The target was an ArsR-family transcriptional regulator from Spirochaetales. The site in question spanned a helical surface and the neighbouring β-strands.

Target sequence: MDMGTFCSDPLIDEYSKKLKVCGHPVRLKLLCAISKQDDTCVTNLWNCLGESQPVISQHLAVLKESGIVDCTVQKNKRIYSIADDFIRDLVAKIVDEKRSP

Starting antibody Fv: VH: EVQLVESGGGLVQPGGSLRLSCAASGYISSNRRTHWVRQAPGKGLEWVGYNDPLAGNSNYNEKFKGRFTISSDKSKNTAYLQMNSLRAEDTAVYYCSRQRNLRTLAYWGQGTLVTVSS VL: DIQMTQSPSSLSASVGDRVTITCRASQAIGDHLAWYQQKPGKAPKLLIYSASKLQTGVPSRFSGSGSGTDFTLTISSLQPEDFATYYCQESEDIQLTFGQGTKVEIK

Backbone model:
């Protein structure tokens, strides 16, 4: 492994940006909620997390701008899903974590 | 090293059914979306649909509504394409692909030929 | 659905030539566009993602540019192994759409 190639690897820089975006408590909760719901519209996320609608909308915009989630319109509803493959694996590890009784 | 292997192609009569498999080996996550893309002889690429094993849903090209079902088995890191009510125009090479980022298809199998003919 | 139109449908070029292929989306897709190379009898291979980012292992003579609706794939110095069909694909919508392809033939 060439250290010069490693230190300049743009994939590492790309993943660093994604991890920084996902590290916010509200955004990580949003990602986990999105992964568990069939119909994840803005209203459902707002009600689920107990945050104000403007706060939720701001965090969703950050996630979308970073390419981590996508949003499509289906029957006049905005449906969110995790578009980023690396973040899908991260979220899967969190939501699949065993819970003690 | 990531490898995707399609199987289950062959000759089938019109009106018949066929199930294709896409088995992943190497270091590819079982949480990735698997897409199916087909290519009729001499034609371009046509998206069939995908299954999302994390969300537990599938999405399809509207052209194939009701005839094709895409599913996955995370424990086997394998995806499936069930094709019913096959027609001559469904004759194509069927590729599976695993999504990486932003619905970009980074991992591809070598394809399996489906021929629908009397 | 988003429609993707490639131009030209085919072209002939010599080794060493600069080759340009264009792709136009029917509506704005930001930078959510990928380019693929397909050789006869082989599966497609990802070249460019996010309009301009080079996939790992792809030679630097390949480059992508554009945003919104107009996108370009450039091969700066065509090599014998570059004869193939090239496809663009939008990644903005849940319904994935490929362009019709551009066949590049070596003279």
């Amino acid at each position: 492994m060439d250290m010069g190639t490693f230190c300049s690897d743009p994939l590492i820089d790309e993943y660093s940006k994604k991890l920084k975006v996902c590290g916010h408590p509200v955004r990580l909760k949003l990602l986990c909620a999105i992964s568990k719901q069939d119909d994840t519209c803005v209203t459902n996320l707002w009600n689920c997390l107990g945050e104000s609608q403007p706060v939720i909308s701001q965090h969703l915009a950050v996630l979308k701008e970073s390419g981590i989630v996508d949003c499509t319109v289906q029957k006049n509803k905005r449906i969110y899903s995790i578009a980023d493959d690396f973040i899908r694996d991260l979220v899967a590890k969190i939501v699949d974590e065993k819970r003690s009784p | 090293e990531v490898q995707l292997v399609e199987s289950g192609g062959g000759l089938v009569q019109p009106g018949g059914s066929l199930r294709l498999s896409c088995a992943a080996s190497g270091y590819i996550s079982s949480n990735r979306r698997t897409h199916w893309v087909r290519q009729a002889p001499g034609k371009g690429l046509e998206w069939v649909g995908y299954n999302d094993p994390l969300a537990g849903n599938s999405n399809y090209n509207e052209k194939f509504k009701g005839r094709f079902t895409i599913s996955s088995d995370k424990s086997k890191n394998t995806a499936y394409l069930q094709m019913n009510s096959l027609r001559a125009e469904d004759t194509a090479v069927y590729y599976c692909s695993r999504q990486r980022n932003l619905r970009t298809l980074a991992y591809w199998g070598q394809g399996t030929l489906v021929t629908v003919s009397s | 659905d988003i429609q993707m139109t490639q131009s030209p449908s085919s072209l002939s070029a010599s080794v060493g030539d600069r080759v340009t292929i264009t792709c136009r989306a029917s509506q704005a897709i930001g930078d959510h566009l990928a380019w693929y190379q397909q050789k006869p009898g082989k599966a497609p291979k990802l070249l460019i993602y996010s309009a301009s980012k080079l996939q790992t292992g792809v030679p630097s003579r390949f480059s992508g540019s554009g945003s919104g609706t107009d996108f370009t794939l450039t091969i700066s110095s065509l090599q014998p192994e570059d004869f193939a069909t090239y496809y663009c694909q939008e990644s903005e919508d849940i319904q994935l759409t490929f362009g019709q392809g551009t066949k590049v033939e070596i003279k």

All structures and binding effects described here were computed, and none was measured. Antibody residues carry H: or L: for the heavy or light chain and are numbered sequentially along each; target residues have no prefix. Each mutant was made from the best design so far, the incumbent. The first incumbent, the starting Fv, could not be placed on the target with confidence.

H:Arg32→Lys and H:Arg33→Lys in CDR-H1, with L:Tyr49→Lys in the framework, were predicted to be neutral, and the starting design stayed. The loop kept its positive charges, but neither version had a reliable pose from which to read contacts.

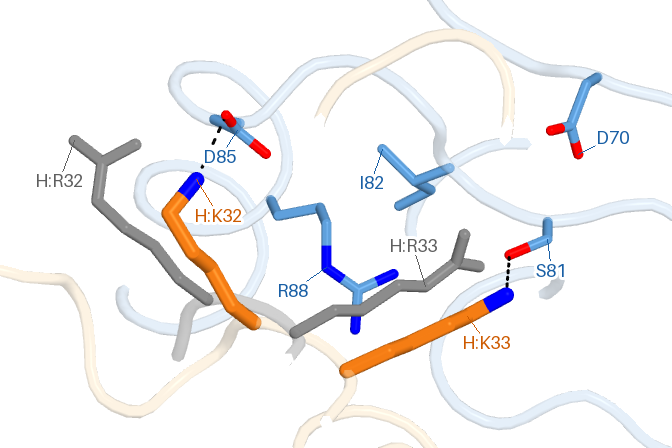
H:Arg32→Lys and H:Arg33→Lys near Asp85 and Arg88, with old side chains in gray, new ones in orange and target residues in blue. Each close-up shows one of several predicted models, with close polar atoms joined by dashes; only those that persist from model to model count as bonds in the text.

H:Arg33→Asn, H:Asp52→Glu and H:Arg103→Tyr, one in each heavy-chain CDR, came out behind in the prediction. The placement remained uncertain, so contacts could not explain the loss.

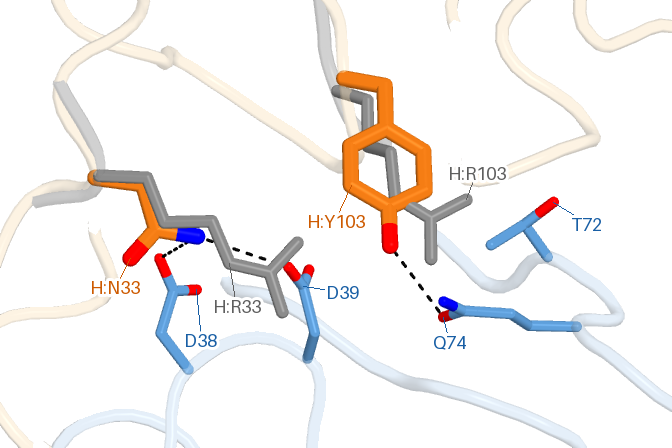
H:Arg33→Asn and H:Arg103→Tyr with Asp38, Asp39, Thr72 and Gln74, the old binder laid onto the new pose.

L:Asp93→Tyr in CDR-L3 was predicted to be strongly beneficial, and this mutant became the incumbent. The Fv now took up a defined pose, with the tyrosine against Val73 on a target strand. An aromatic ring probably suited that nonpolar neighbour better than a carboxylate, which is costly to take out of water.

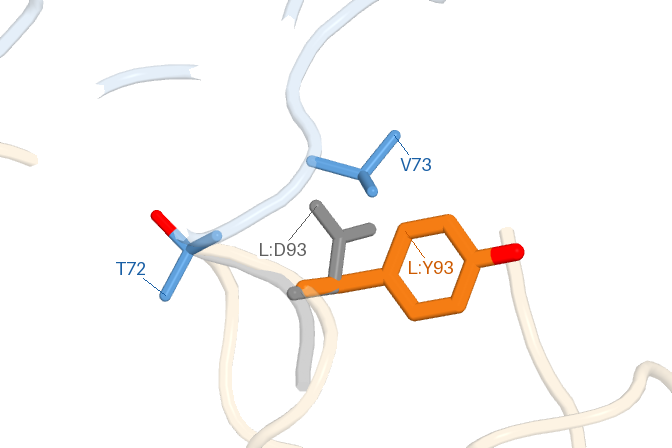
L:Asp93→Tyr beside Thr72 and Val73, with the old binder superposed on the new pose.

H:Asp52→Leu and H:Leu54→Phe in CDR-H2, together with L:Tyr93→Ala, were predicted to be severely damaging. In the incumbent, H:Asp52 formed a salt bridge with Arg88, H:Leu54 lay against Ser35, Arg88 and Ala92, and L:Tyr93 met Val73. The mutant had no dependable pose. The lost charge, the bulkier residue against the helices or the missing tyrosine ring could each have been responsible.

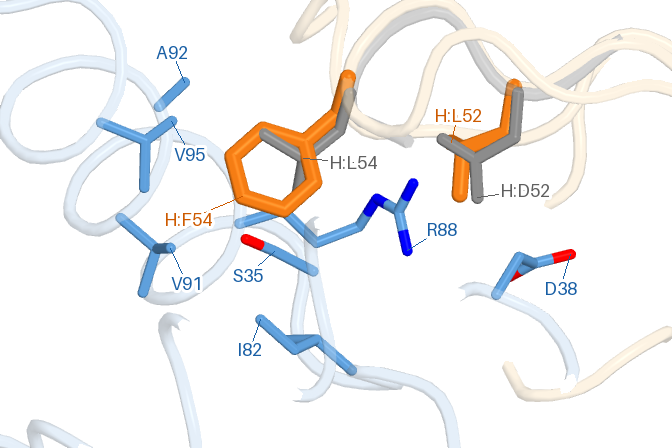
H:Asp52→Leu and H:Leu54→Phe near Ser35, Arg88 and Ala92, with the mutant laid onto the earlier pose.

H:Arg103→Phe in CDR-H3 was predicted to be deleterious. Phenylalanine still rested on Asp70 and Thr72, but gave up arginine's salt bridge to Asp70 and its hydrogen bond to the Cys71 backbone. Packing alone was apparently a poor substitute for those polar interactions.

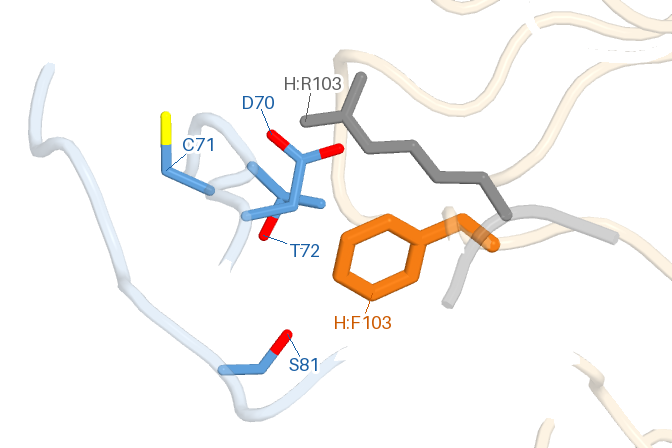
H:Arg103→Phe with Asp70, Cys71 and Thr72.

With H:Asn31→Ser in CDR-H1, the design came out far behind in the prediction. The asparagine had hydrogen-bonded to Asp89 and, through its own backbone, to Arg88. Serine left the pose uncertain, perhaps because it was too short to reach Asp89 from the same backbone position.

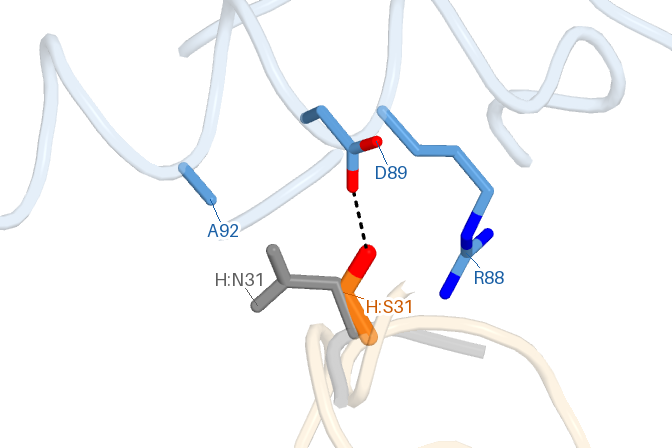
H:Asn31→Ser with Arg88, Asp89 and Ala92.

H:Asn31→Asp was predicted to be strongly deleterious as well, and again no reliable pose remained. Aspartate has nearly the shape of asparagine, which pointed to chemistry as the cause: a hydrogen-bond donor facing Asp89 had become a negative charge likely to repel it.

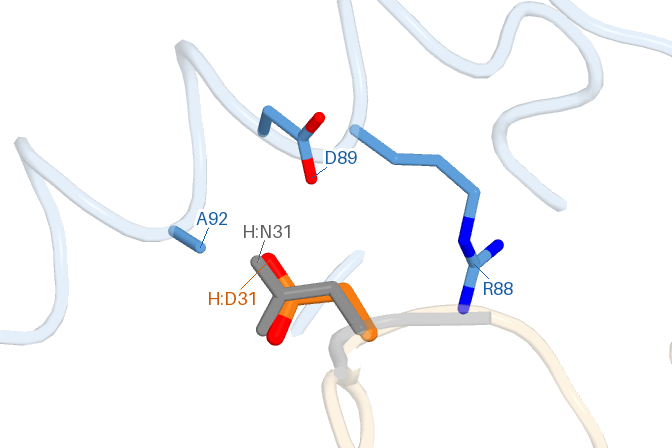
H:Asn31→Asp near Arg88, Asp89 and Ala92, with the mutant superposed on the earlier pose.

H:Ser29→Tyr, H:Arg32→Pro and H:Arg33→Asn were predicted to be tolerated as a set, leaving the incumbent in place. Tyrosine exchanged serine's hydrogen bond to Asp89 for one to Tyr15 and lay across Asp85, Phe86 and Asp89. Proline lost the salt bridge to Asp85, while asparagine replaced a positive charge near Arg88 with a hydrogen bond to it. Elsewhere CDR-H1 gained hydrogen bonds to Asp85 and Asp89, but H:Arg103 lost its bridge to Asp70. Gains and losses seemed to cancel.

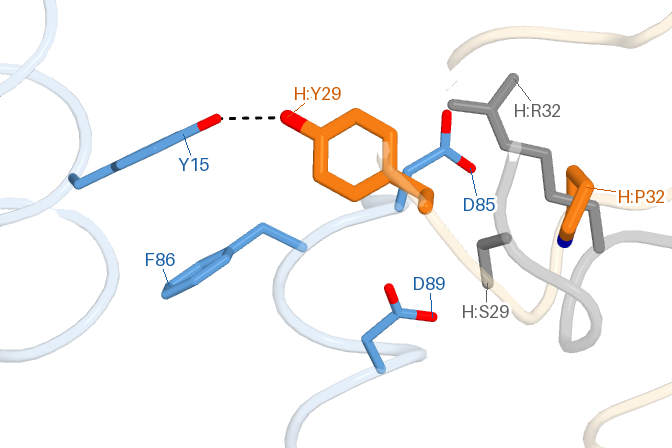
H:Ser29→Tyr and H:Arg32→Pro with Tyr15, Asp85, Phe86 and Asp89.

The combination of H:Asn31→Glu, H:Ala55→Asn and H:Leu102→Ile fell far behind in the prediction and could not be placed confidently. H:Ala55 had only grazed Ser35 and Lys36, as H:Leu102 had Asp70 and Ala83. Another acid facing Asp89 was a plausible cause, although this mutant did not isolate it.

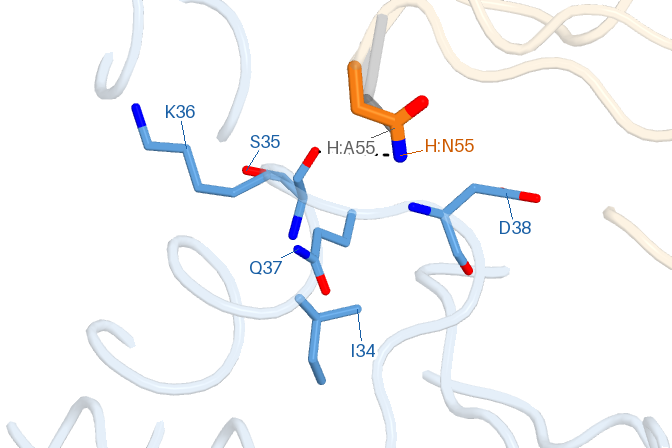
H:Ala55→Asn beside Ser35, Lys36 and Asp38.

H:Leu102→Gln in CDR-H3 was predicted to be neutral and was not kept. Both side chains merely brushed Asp70 and Ala83, so there was probably little packing to lose by making this one polar.

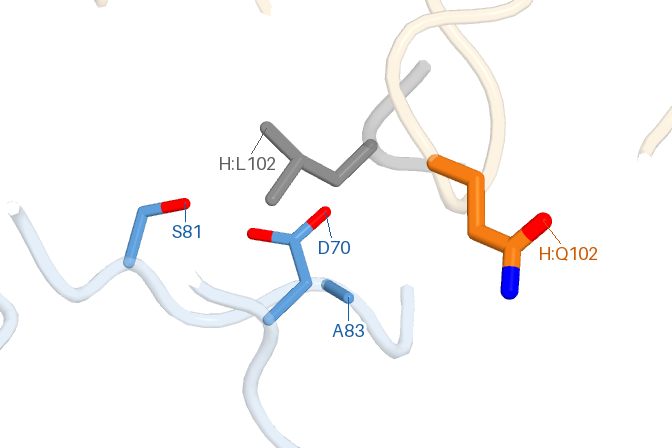
H:Leu102→Gln with Asp70, Ser81 and Ala83.

H:Arg32→Tyr was predicted to be highly damaging. Arginine had lain against Asp85 and formed a salt bridge with it, and with tyrosine the pose became uncertain. Losing the charge pair may have mattered here because nothing compensated for it, whereas the earlier proline had come with new contacts along the loop.

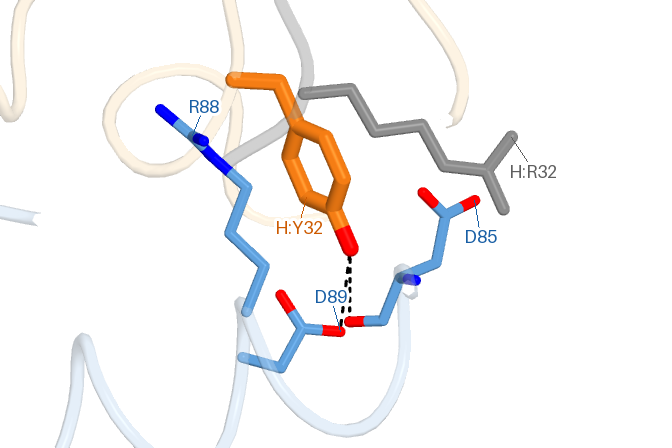
H:Arg32→Tyr near Asp85, Arg88 and Asp89.

H:Leu54→Pro put the design far behind in the prediction, with no trustworthy pose. Proline probably could not reach across Ser35, Arg88 and Ala92 as leucine had, and its constrained backbone may also have distorted CDR-H2.

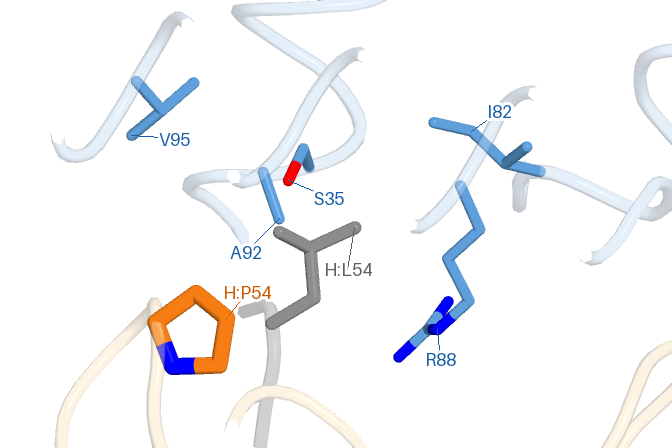
H:Leu54→Pro with Ser35, Arg88 and Ala92.

H:Ala55→Ser, H:Asn101→Gly and H:Leu102→Ile were predicted to be advantageous together, and all were carried forward. Each position had been only marginally in contact. Now serine rested on Lys36, the glycine backbone hydrogen-bonded to Asp85, and isoleucine packed against Asp70 and Ala83.

Elsewhere, H:Asn31 reached Ala92, while H:Leu54 lost its packing with Ser35 and L:Tyr93 its packing with Val73. The L:Glu92 backbone switched its hydrogen bond from Val73 to Thr72. A closer fit of the heavy-chain loops may have outweighed the losses, but no single replacement could be credited.

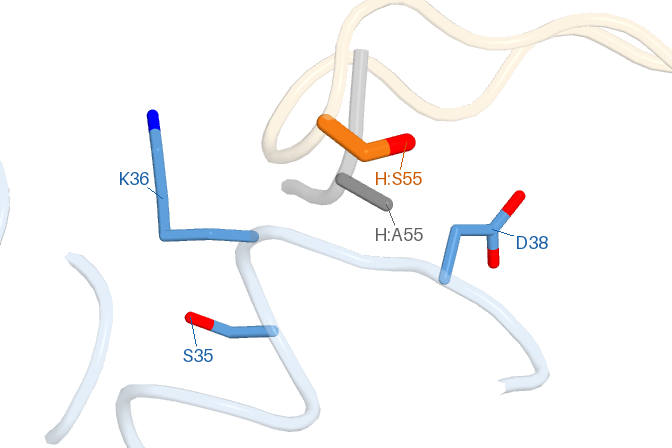
H:Ala55→Ser beside Ser35, Lys36 and Asp38.

H:Leu54→Tyr was predicted to be deleterious. Leucine had packed against Arg88 and Ala92, with its backbone hydrogen-bonded to Lys36; tyrosine lay against Ser35, Ala92 and Val95. New contacts appeared along the target's strands, but H:Asn31 let go of Asp89 and Ala92, and H:Ser55 of Lys36. The larger ring seemed to shift the Fv at the expense of its hold on the helices.

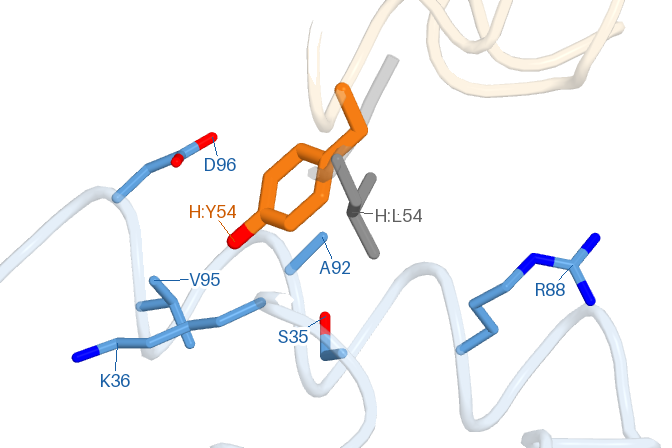
H:Leu54→Tyr among Ser35, Lys36, Arg88, Ala92 and Val95.

For H:Arg100→Glu in CDR-H3 the prediction was neutral, and the incumbent stood. Arginine had made only glancing contact with Asp85. Glutamate put a like charge near that residue without evident cost, perhaps because the position was peripheral.

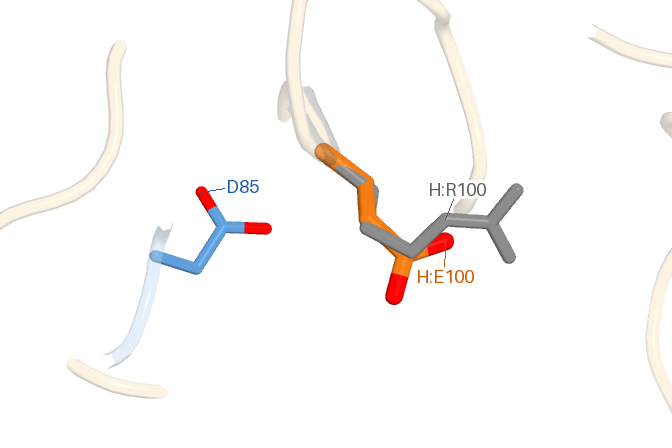
H:Arg100→Glu beside Asp85.

H:Arg32→Glu came out behind in the prediction. Where arginine had packed against Asp85, glutamate brought a negative charge close to it. The new residue formed a salt bridge with Arg88, and H:Arg100 picked up one with Asp85, but these apparently did not repay the lost packing and the repulsion.

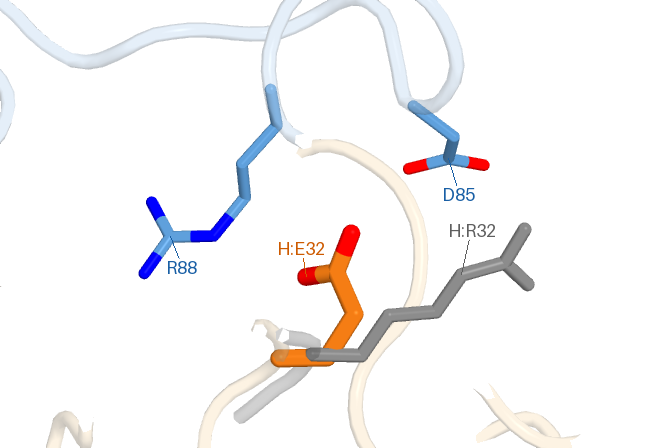
H:Arg32→Glu with Asp85 and Arg88.

H:Gln99→Thr in CDR-H3 was predicted to be beneficial and gave a new incumbent. Neither residue touched the target consistently, so the effect was presumably indirect, perhaps through the conformation of the loop. H:Arg33 traded a salt bridge with Asp38 for a hydrogen bond to Ser81, and H:Asp52 no longer sat near the like charge of Asp38. H:Leu54 regained Ser35 and H:Ile102 reached Ser81, though H:Asn31 lost its packing with Ala92.

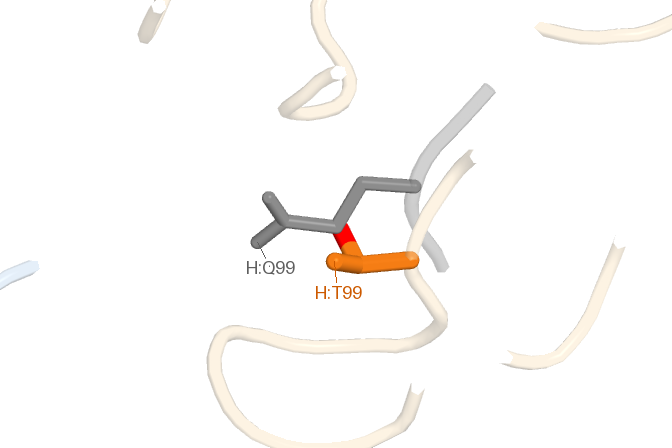
H:Gln99→Thr, with no target residue close enough to be drawn.

H:Leu54→Ile, H:Ser55→Gly and L:Glu92→Gly were together predicted to be damaging. Isoleucine kept leucine's packing partners, but H:Gly55 scarcely reached Lys36. L:Gly92 lost glutamate's salt bridge to Arg78, along with its packing and backbone pairing with Val73. The hydrogen bonds from L:Ile94 to Val73 and from H:Arg103 to Cys71 also disappeared. This suggested a loosened hold on the strand, though the replacements were not tested separately.

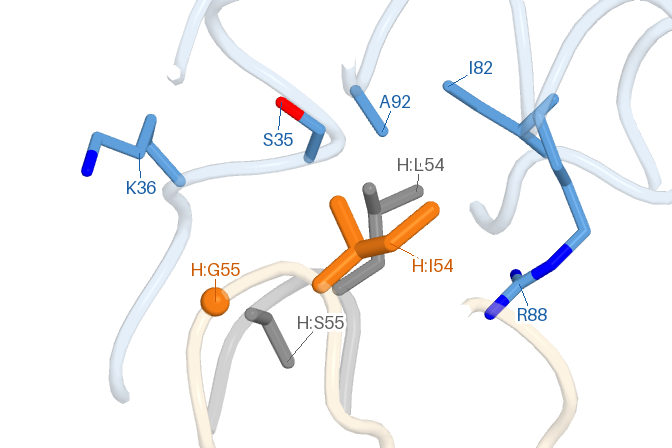
H:Leu54→Ile and H:Ser55→Gly with Ser35, Lys36, Arg88 and Ala92.

The best design overall carried L:Asp93→Tyr, H:Ala55→Ser, H:Gln99→Thr, H:Asn101→Gly and H:Leu102→Ile. It came out far ahead of the start in the prediction, and its interface was modelled with moderate confidence.

Final sequence: VH: EVQLVESGGGLVQPGGSLRLSCAASGYISSNRRTHWVRQAPGKGLEWVGYNDPLSGNSNYNEKFKGRFTISSDKSKNTAYLQMNSLRAEDTAVYYCSRTRGIRTLAYWGQGTLVTVSS VL: DIQMTQSPSSLSASVGDRVTITCRASQAIGDHLAWYQQKPGKAPKLLIYSASKLQTGVPSRFSGSGSGTDFTLTISSLQPEDFATYYCQESEYIQLTFGQGTKVEIK

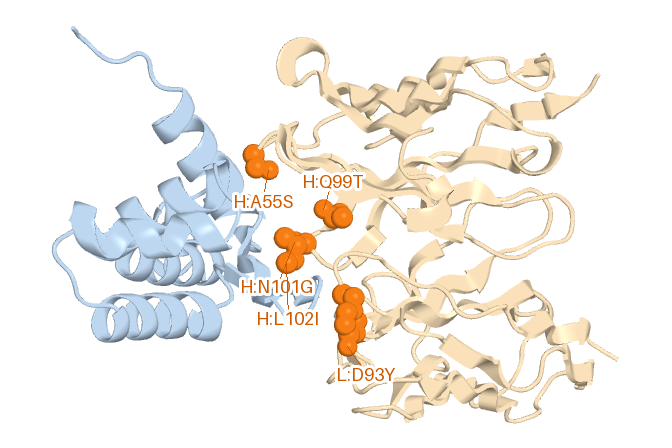
The final complex, with the target in pale blue, the binder in pale orange and side chains that differ from the start as orange spheres.

On the target's helices, the predictions favored a binder that matched the charges: a neutral amide at H:31 to hydrogen-bond with Asp89, supported by H:Ser29, an arginine at H:32 for Asp85, and an aspartate at H:52 for Arg88. Framework H:Lys74 added a salt bridge to Asp96. Leucine was the preferred fit at H:54, against Ser35, Arg88 and Ala92.

Along the strands, they favored arginine at H:103 for Asp70 and the Cys71 backbone, and tyrosine at L:93 beside Val73. The flanking L:Glu92 and L:Ile94 paired their backbones with Val73, and the glutamate also reached Arg78. Serine at H:55, glycine at H:101 and isoleucine at H:102 helped as a group, and threonine at H:99 helped without a steady contact of its own.

The predictions argued against serine or an acid at H:31, a lone tyrosine or glutamate replacement at H:32, proline or an aromatic ring at H:54, and trading the charge at H:103 for packing alone. Less certainly, they also argued against cutting H:55 and L:92 back to glycine.